The binder covered a mostly helical surface on a P-II family nitrogen regulator from an Acholeplasmataceae bacterium, taking in two helical stretches and the loops beside them. It was an antibody Fv, with heavy-chain (HC) and light-chain (LC) residues numbered sequentially along each chain. Residues without a chain label belong to the target.

Target sequence: MKAVVIVLNDLNYLDEVLEAFVRLGVEGATILDSYGMGKALRDSKSLNYLMKGSIERSIPKETESSKTIFSIVPDNEKADFLIKTIESILYRSESKLVGFLFSLPVSSINPIIKK

Starting binder: VH: QVQLVQSGAEVKKPGSSVKVSCKASGYTDTSYFMHWVRQAPGQGLEWIGYIKISNGSTEYNQKFKDKATITADESTNTAYMELSSLRSEDTAVYYCARDGGPFRYWGQGTLVTVSS VL: DIQMTQSPSTLSASVGDRVTITCSASSSVVLLHWYQQKPGKAPKLLIYTINNLLSGVPARFSGSGSGTEFTLTISSLQPDDFATYYCHQTKQVPLTFGQGTKVEVK

The two are predicted to dock like this:
């Protein structure tokens, strides 16, 4: 079983990514608001000096906010299928920074369910 | 080695109903979708609907909403489709297919013939 | 509803030919799949999500496209490849198929 983790920067694709989860029967996805270190440094009054002007690339500002989406997928084949589907969806983006995804082996899952 | 085995061919009179079964075997979890697909003689494929085995939730093609009723028994890993008020145009092969994206696993098909 | 239109409806070809089948969707999709069906048999998945070849499918099969236009290609047709081919979208209910393309011996 694998944890599939998606860091999504191009939020125009959020609904399509979530739709793919539903269509592939992947339930229990968790969605977190997130942002990258670049935004954290730029917005910090004490740390913004670490962003050099000549190195301060033309990073699209709409891609600084992100969502981190993860789910535990028990079937490895379904996990690989989900990964390929999300890659195909996100490859359509014209943004320079679209996002990334990865998977991790999961040793156990312990649902805490009360009657 | 997932395998879908459907019930045998049926010959029915107009106005009657039929219930087709699809049993999944091999190692599977129950968090998948079972789909039903129709193919009339010499025609293409038409999606009818699905059921999620683990919770019984369904979606239907609007064309078949008043014709087909999809159910499942999670304990036996079996899906069912009942066709009501049969007409001659309901004559077709009915397939079950598994998975929530592409249909990787297909049953062998069940021919339903409606004739007087 | 997303309409799927295949071209051509029928294609006559010889062993060794390069075969190209197109599929047009009425709106943009990514969950686009290709199936092969032989007479009296269930459809068989070949390619999922535009261009991902299912394990065990011969490398002569490939998929391409984006947006609303998609292509299935057989690089060198073999005797086992005479069949009907369907595209299929699973983005939006109803999960519609193309009308099919029959590849038959010339």
């Amino acid at each position: 079983m694998k944890a599939v983790v998606i860091v999504l920067n191009d939020l125009n694709y959020l609904d399509e990514v979530l739709e793919a989860f539903v269509r592939l029967g992947v339930e229990g996805a968790t969605i977190l608001d997130s942002y990258g270190m670049g935004k954290a440094l730029r917005d910090s009054k004490s740390l913004n000096y670490l962003m050099k002007g000549s190195i301060e690339r033309s990073i699209p500002k709409e891609t600084e906010s992100s969502k981190t989406i993860f789910s535990i997928v028990p079937d490895n084949e379904k996990a690989d299928f989900l990964i390929k589907t999300i890659e195909s969806i996100l490859y359509r983006s014209e943004s320079k920074l679209v996002g990334f995804l990865f998977s991790l082996p999961v040793s156990s899952i312990n649902p805490i369910i009360k009657k | 080695q997932v395998q879908l085995v459907q019930s045998g061919a049926e010959v029915k009179k107009p106005g009657s109903s039929v219930k087709v079964s699809c049993k999944a075997s091999g190692y599977t979890d129950t968090s998948y979708f079972m789909h039903w697909v129709r193919q009339a003689p010499g025609q293409g494929l038409e999606w009818i609907g699905y059921i999620k085995i683990s919770n019984g939730s369904t979606e239907y093609n609007q064309k078949f909403k008043d014709k087909a009723t999809i159910t499942a028994d999670e304990s036996t890993n079996t899906a069912y489709m009942e066709l009501s008020s049969l007409r001659s145009e309901d004559t077709a092969v009915y397939y079950c297919a598994r998975d929530g994206g592409p249909f990787r696993y297909w049953g062998q098909g069940t021919l339903v013939t409606v004739s007087s | 509803d997303i309409q799927m239109t295949q071209s051509p409806s029928t294609l006559s070809a010889s062993v060794g030919d390069r075969v190209t089948i197109t599929c047009s969707a009425s709106s943009s999709v990514v969950l686009l799949h290709w199936y092969q069906q032989k007479p009296g048999k269930a459809p068989k998945l070949l390619i999922y999500t535009i261009n991902n070849l299912l394990s065990g499918v011969p490398a002569r099969f490939s998929g391409s496209g984006s947006g609303t236009e998609f292509t299935l290609t057989i690089s060198s047709l073999q005797p086992d490849d005479f069949a009907t081919y369907y595209c299929h979208q699973t983005k939006q209910v109803p999960l519609t198929f193309g009308q099919g393309t029959k590849v038959e011996v010339k």

All structures and binding effects here are computed estimates that only experiments could confirm.

In the starting model, the HC reached G25, E27, E77, K78 and F81, while the LC lay across R23 and the helix from F81 to R92. Each design was built on, and compared with, the best one so far, called the working design.

## Design 1: HC 31 and LC 48

With HC S31→E + LC Y48→Q, predicted affinity for the target decreased. HC S31 had made a backbone hydrogen bond to K78, and the framework residue LC Y48 had rested against F81. The variant could not be placed reliably on the target. Losing an aromatic partner for F81 may have hurt, but the substitutions were not separated.

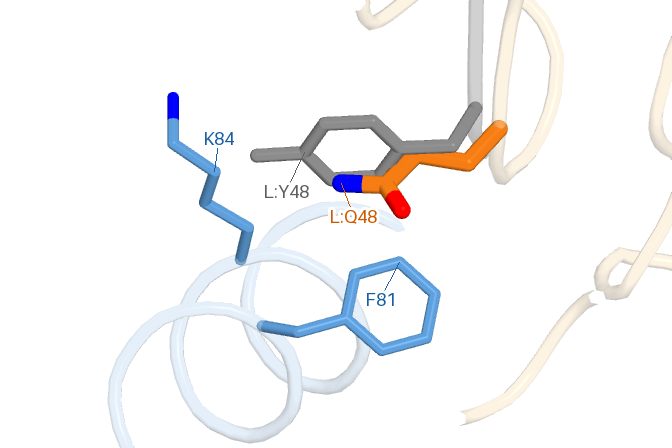
LC Y48→Q near F81 and K84, with the old side chain gray, the new one orange and target residues blue. Dashes in these pictures mark polar contacts in a single prediction; the description keeps to bonds found in a majority of the models.

## Design 2: HC 104 and LC 52

The status of HC R104→T + LC N52→D was diminished predicted affinity. HC R104, in CDR-H3, had formed a salt bridge with E77, and LC N52 had leaned on K84. No dependable complex emerged. Threonine cannot replace arginine's charge or reach, which may have outweighed any benefit from an acid near K84.

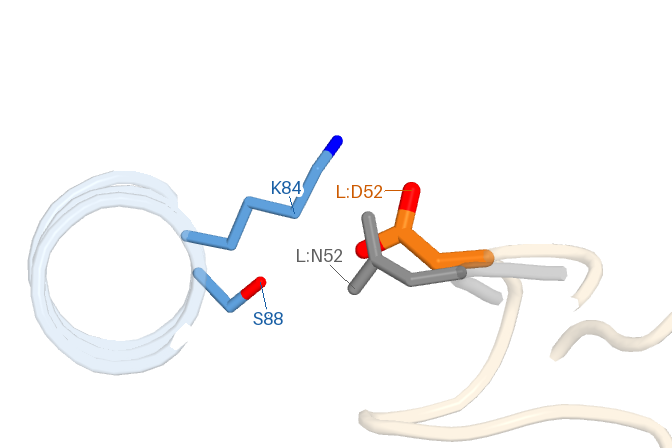
LC N52→D beside target K84 and S88.

## Design 3: LC 91

What LC K91→D produced was weaker predicted binding. This CDR-L3 lysine had hydrogen-bonded to R23 through its backbone, and with aspartate the binder's position became uncertain. Aspartate has the same backbone groups, so that contact did not explain the loss.

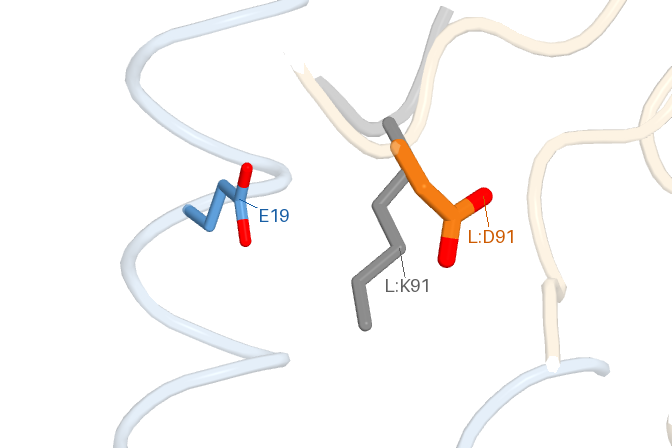
LC K91→D with target E19.

## Design 4: LC 91

Following LC K91→N, the modelled complex was less stable. Again no trustworthy arrangement remained in which to find the R23 bond. Since a neutral replacement also fared poorly, added negative charge could not be the whole story. Lysine's length or positive charge may have mattered.

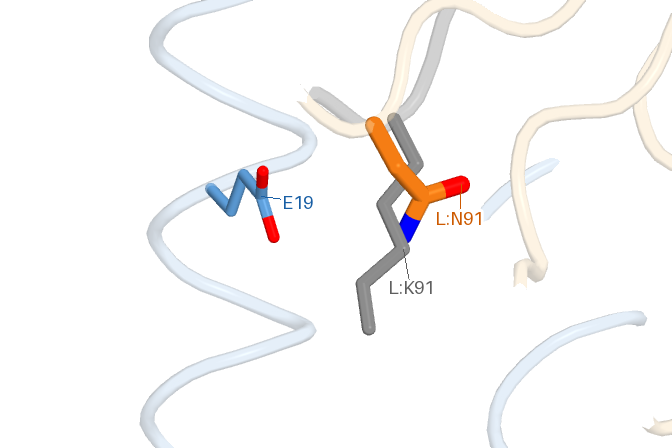
LC K91→N with target E19.

## Design 5: LC 31 and LC 48

Swapping in LC L31→E + LC Y48→E gave a weaker predicted binder. LC L31, in CDR-L1, had sat against R23 and T85, and LC Y48 against F81. The new contacts could not be determined. Glutamate could in principle pair with R23, but it would be a poor neighbor for the nonpolar ring of F81.

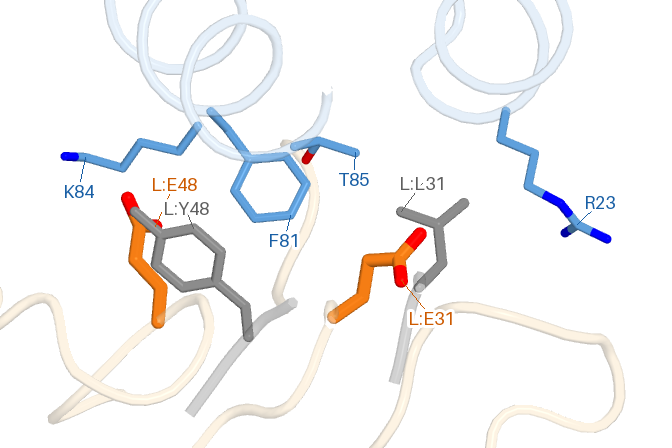
LC L31→E + LC Y48→E among target R23, F81, K84 and T85.

## Design 6: LC 28 and LC 90

With LC S28→F + LC T90→S, affinity was expected to stay about level. LC 28 traded a hydrogen bond to R92 for packing against it, while LC 90 only grazed R23 before and after. HC D99 gained a salt bridge to K78 but also came near the like-charged D75. These changes may have offset one another, and the starting binder remained the working design.

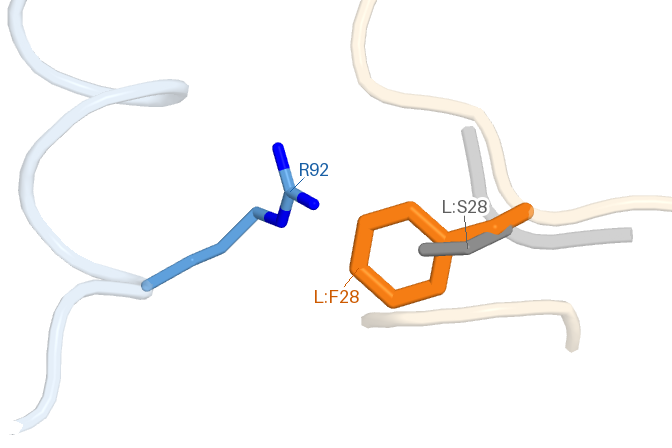
LC S28→F beside target R92.

## Design 7: HC 99 and HC 100

For HC D99→P + HC G100→E, predicted affinity fell below that of the working design. These CDR-H3 residues had only brushed K78 and L24, respectively, yet the variant found no convincing position on the target. Adding proline and removing glycine both restrict a backbone, so the loop may have lost a shape it needed.

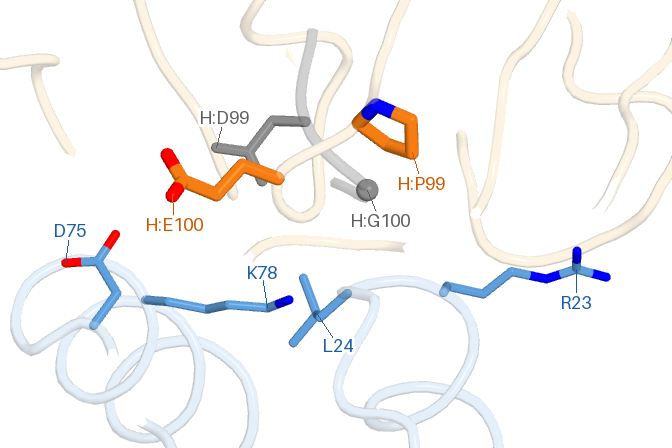
HC D99→P + HC G100→E near target R23, L24, D75 and K78.

## Design 8: LC 31 and LC 48

LC L31→E + LC Y48→F produced tighter predicted binding and became the working design. LC E31 formed a salt bridge with R23 and kept leucine's contact with T85. LC F48 lay against K84 as well as F81. Elsewhere, HC D29 gained a salt bridge to K78, and HC S31 engaged G25 and E27.

This design differed from design 5 only at LC 48, so phenylalanine was clearly favored there over glutamate, probably because its ring suited F81 and the hydrocarbon stem of K84. How the gain over the start divided between the two substitutions was unresolved.

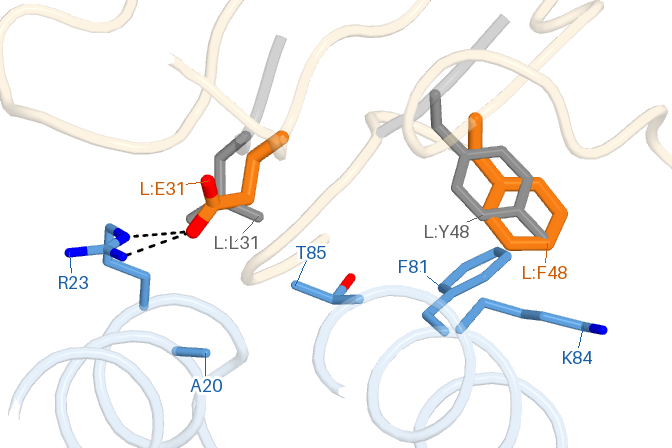
LC L31→E + LC Y48→F among target A20, R23, F81, K84 and T85.

## Design 9: HC 31 and HC 52

Following HC S31→D + HC K52→N, the modelled complex was about equally stable. HC 31 left G25 and E27 to form a salt bridge with K78, while HC D29 lost its own bridge to that lysine. In CDR-H2, HC N52 made no lasting contact where lysine had paired with E27. HC R104 picked up D75 but came close to the like-charged K78. Charge pairs seemed to have been reshuffled without net gain, and neither substitution was kept.

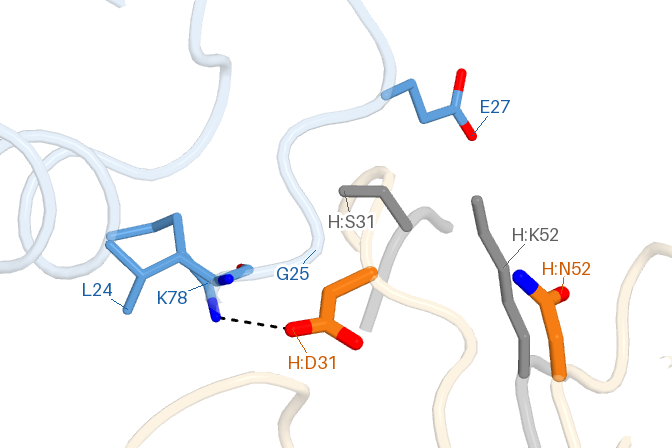
HC S31→D + HC K52→N near target L24, G25, E27 and K78.

## Design 10: HC 104

Swapping in HC R104→A left the binder weaker in the prediction. Arginine had lain along E77 and F81 and formed a salt bridge with E77, whereas alanine kept only the F81 contact. The HC also lost bonds to K78, G25 and L24. This lone substitution suggested that the long, positive side chain helped seat the whole HC.

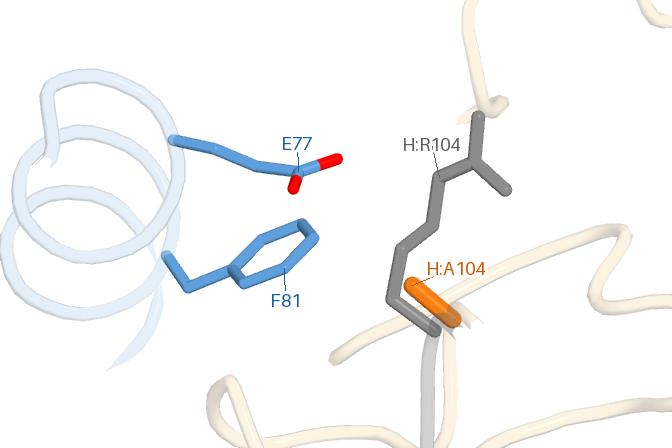
HC R104→A beside target E77 and F81.

## Design 11: HC 33 and HC 101

With HC F33→T + HC G101→W, computed affinity decreased. HC F33, in CDR-H1, had covered G25, and threonine held no consistent contact. Tryptophan pressed against A20, R23 and L24, where glycine had hardly touched the target. However, HC D29, HC S31 and HC K52 each lost a contact. Either the missing ring or the added bulk could have unsettled the HC.

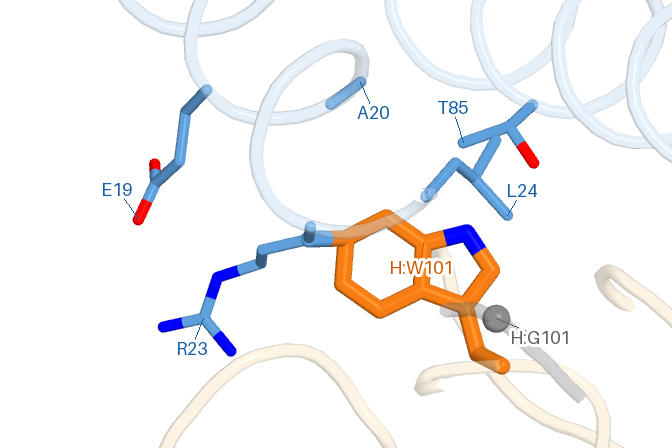
HC G101→W among target E19, A20, R23, L24 and T85.

## Design 12: HC 104 and LC 91

The status of HC R104→T + LC K91→D was greatly diminished predicted affinity. The arginine had engaged E77 and F81, and the lysine's backbone had bonded to R23. Without these residues, no credible complex was obtained. This agreed with the earlier losses from changing either position alone.

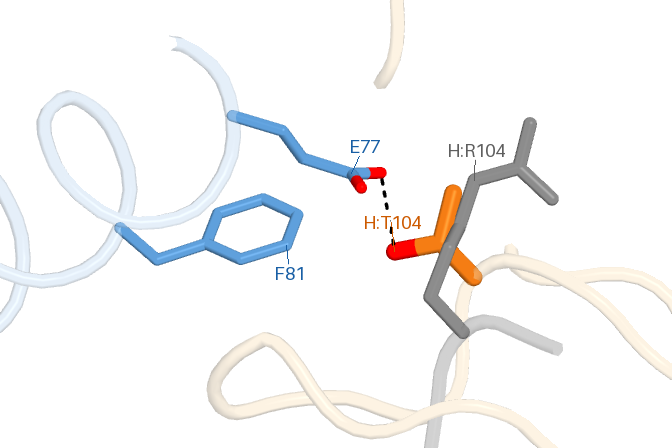
HC R104→T beside target E77 and F81.

## Design 13: LC 30

What LC V30→S produced was tighter predicted binding, and it entered the working design. Valine had simply nestled against S88 and I89. Serine kept both contacts and added a backbone hydrogen bond to S88 and a hydrogen bond to R92. A small polar residue apparently suited this end of the helix, even though HC bonds to G25 and L24 were lost.

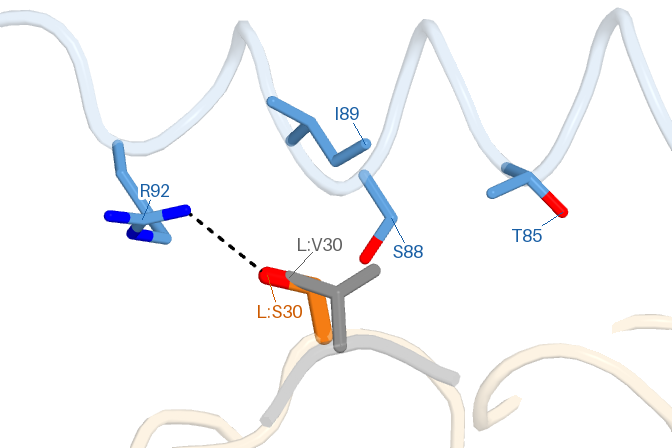
LC V30→S near target T85, S88, I89 and R92.

## Design 14: HC 100 and LC 30

Following HC G100→A + LC S30→V, the complex was predicted to be less stable. Alanine made firmer contact with L24 than glycine had. The restored valine touched only S88, giving up I89 and both hydrogen bonds, and the HC D29 bridge to K78 disappeared. Undoing the previous gain probably contributed, so alanine's own effect was unclear.

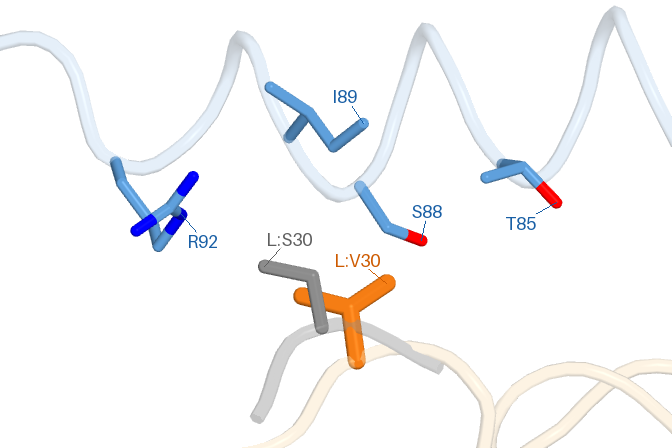
LC S30→V near target T85, S88, I89 and R92.

## Design 15: HC 99 and LC 49

Swapping in HC D99→S + LC T49→V gave a stronger predicted binder, and both were carried forward. HC D99 had just skimmed R23, and serine made no persistent contact. In CDR-L2, LC V49 fitted against both K84 and T85, where threonine in the working design had engaged only K84. Replacing a hydroxyl with a methyl may have improved the nonpolar fit, or shedding an unpaired charge may have helped. The two effects could not be separated.

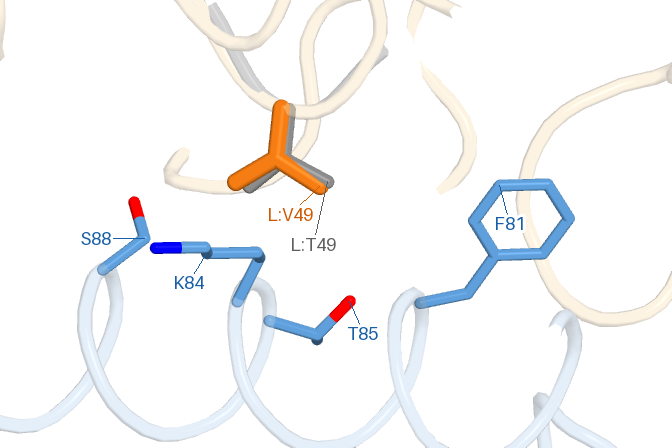
LC T49→V among target F81, K84, T85 and S88.

## Design 16: HC 29 and HC 31

With HC D29→W + HC S31→Y, predicted affinity dropped. Tryptophan gave up the salt bridge to K78 and found no stable partner. Tyrosine kept the backbone bond to K78 and reached P74 and D75. HC Y32 and HC R98 gained contacts with D75 and E77, respectively, but HC R104 left F81 and HC Y105 lost its hydrogen bond to E77. The new contacts apparently did not repay the losses.

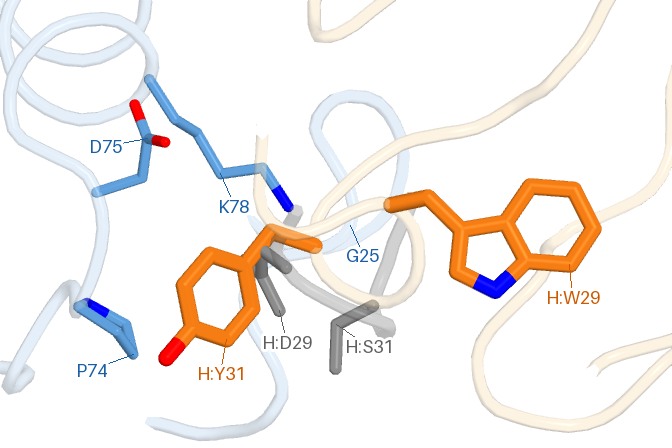
HC D29→W + HC S31→Y near target G25, P74, D75 and K78.

## Design 17: HC 33 and LC 30

For HC F33→S + LC S30→R, predicted affinity was far below that of the working design. HC F33 had covered G25, and LC S30 had fitted against S88 and I89. The variant's placement was too uncertain to read contacts from. Arginine may have been too large, or repelled by R92, while serine would have left G25 uncovered.

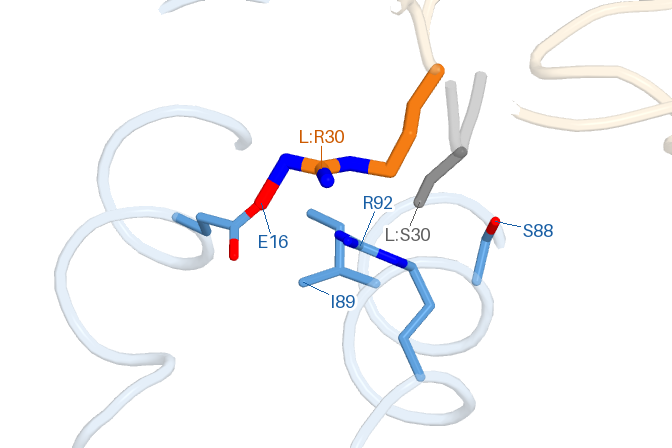
LC S30→R near target E16, S88, I89 and R92.

## Design 18: HC 101 and LC 31

HC G101→Y + LC E31→D produced weaker predicted binding. Tyrosine settled against L24, which glycine had only grazed. Aspartate preserved the R23 salt bridge but, being shorter than glutamate, no longer touched T85. HC R104 also lost F81. Either the shorter acid or the bulkier loop residue could have been responsible.

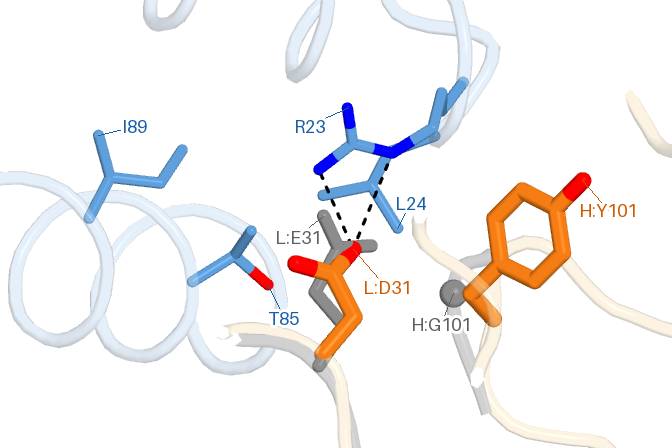
HC G101→Y + LC E31→D near target R23, L24, T85 and I89.

## What the predictions favor

The best overall was design 15, carrying HC D99→S + LC V30→S + LC L31→E + LC Y48→F + LC T49→V. Its predicted binding was far better than that of the start, although its interface was modelled with only moderate confidence.

Final binder: VH: QVQLVQSGAEVKKPGSSVKVSCKASGYTDTSYFMHWVRQAPGQGLEWIGYIKISNGSTEYNQKFKDKATITADESTNTAYMELSSLRSEDTAVYYCARSGGPFRYWGQGTLVTVSS VL: DIQMTQSPSTLSASVGDRVTITCSASSSVSELHWYQQKPGKAPKLLIFVINNLLSGVPARFSGSGSGTEFTLTISSLQPDDFATYYCHQTKQVPLTFGQGTKVEVK

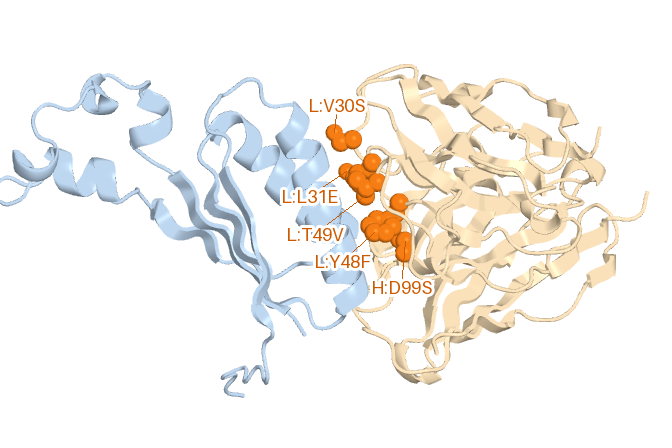
The whole final complex, with the target pale blue, the binder pale orange and side chains that differ from the start as orange spheres.

The predictions favored nonpolar contact along the F81, K84 and T85 helix face, supplied by LC F48, LC V49 and HC P102, with LC N52 alongside. Near S88 and I89 they favored a small polar serine at LC 30, though its bond to R92 did not persist in the final model.

Around that face they favored complementary charges: a long basic residue at HC 104 for E77, glutamate at LC 31 to reach both R23 and T85, and an acid in CDR-H1 for K78. HC K52 paired with E27 but was replaceable when HC S31→D came with it.

The clearest things to avoid were shortening HC R104, replacing LC K91 with aspartate or asparagine, and putting glutamate at LC 48. Designs that removed the HC F33 ring over G25, or enlarged HC G100 or HC G101, also fared worse in the predictions, though always alongside a second substitution.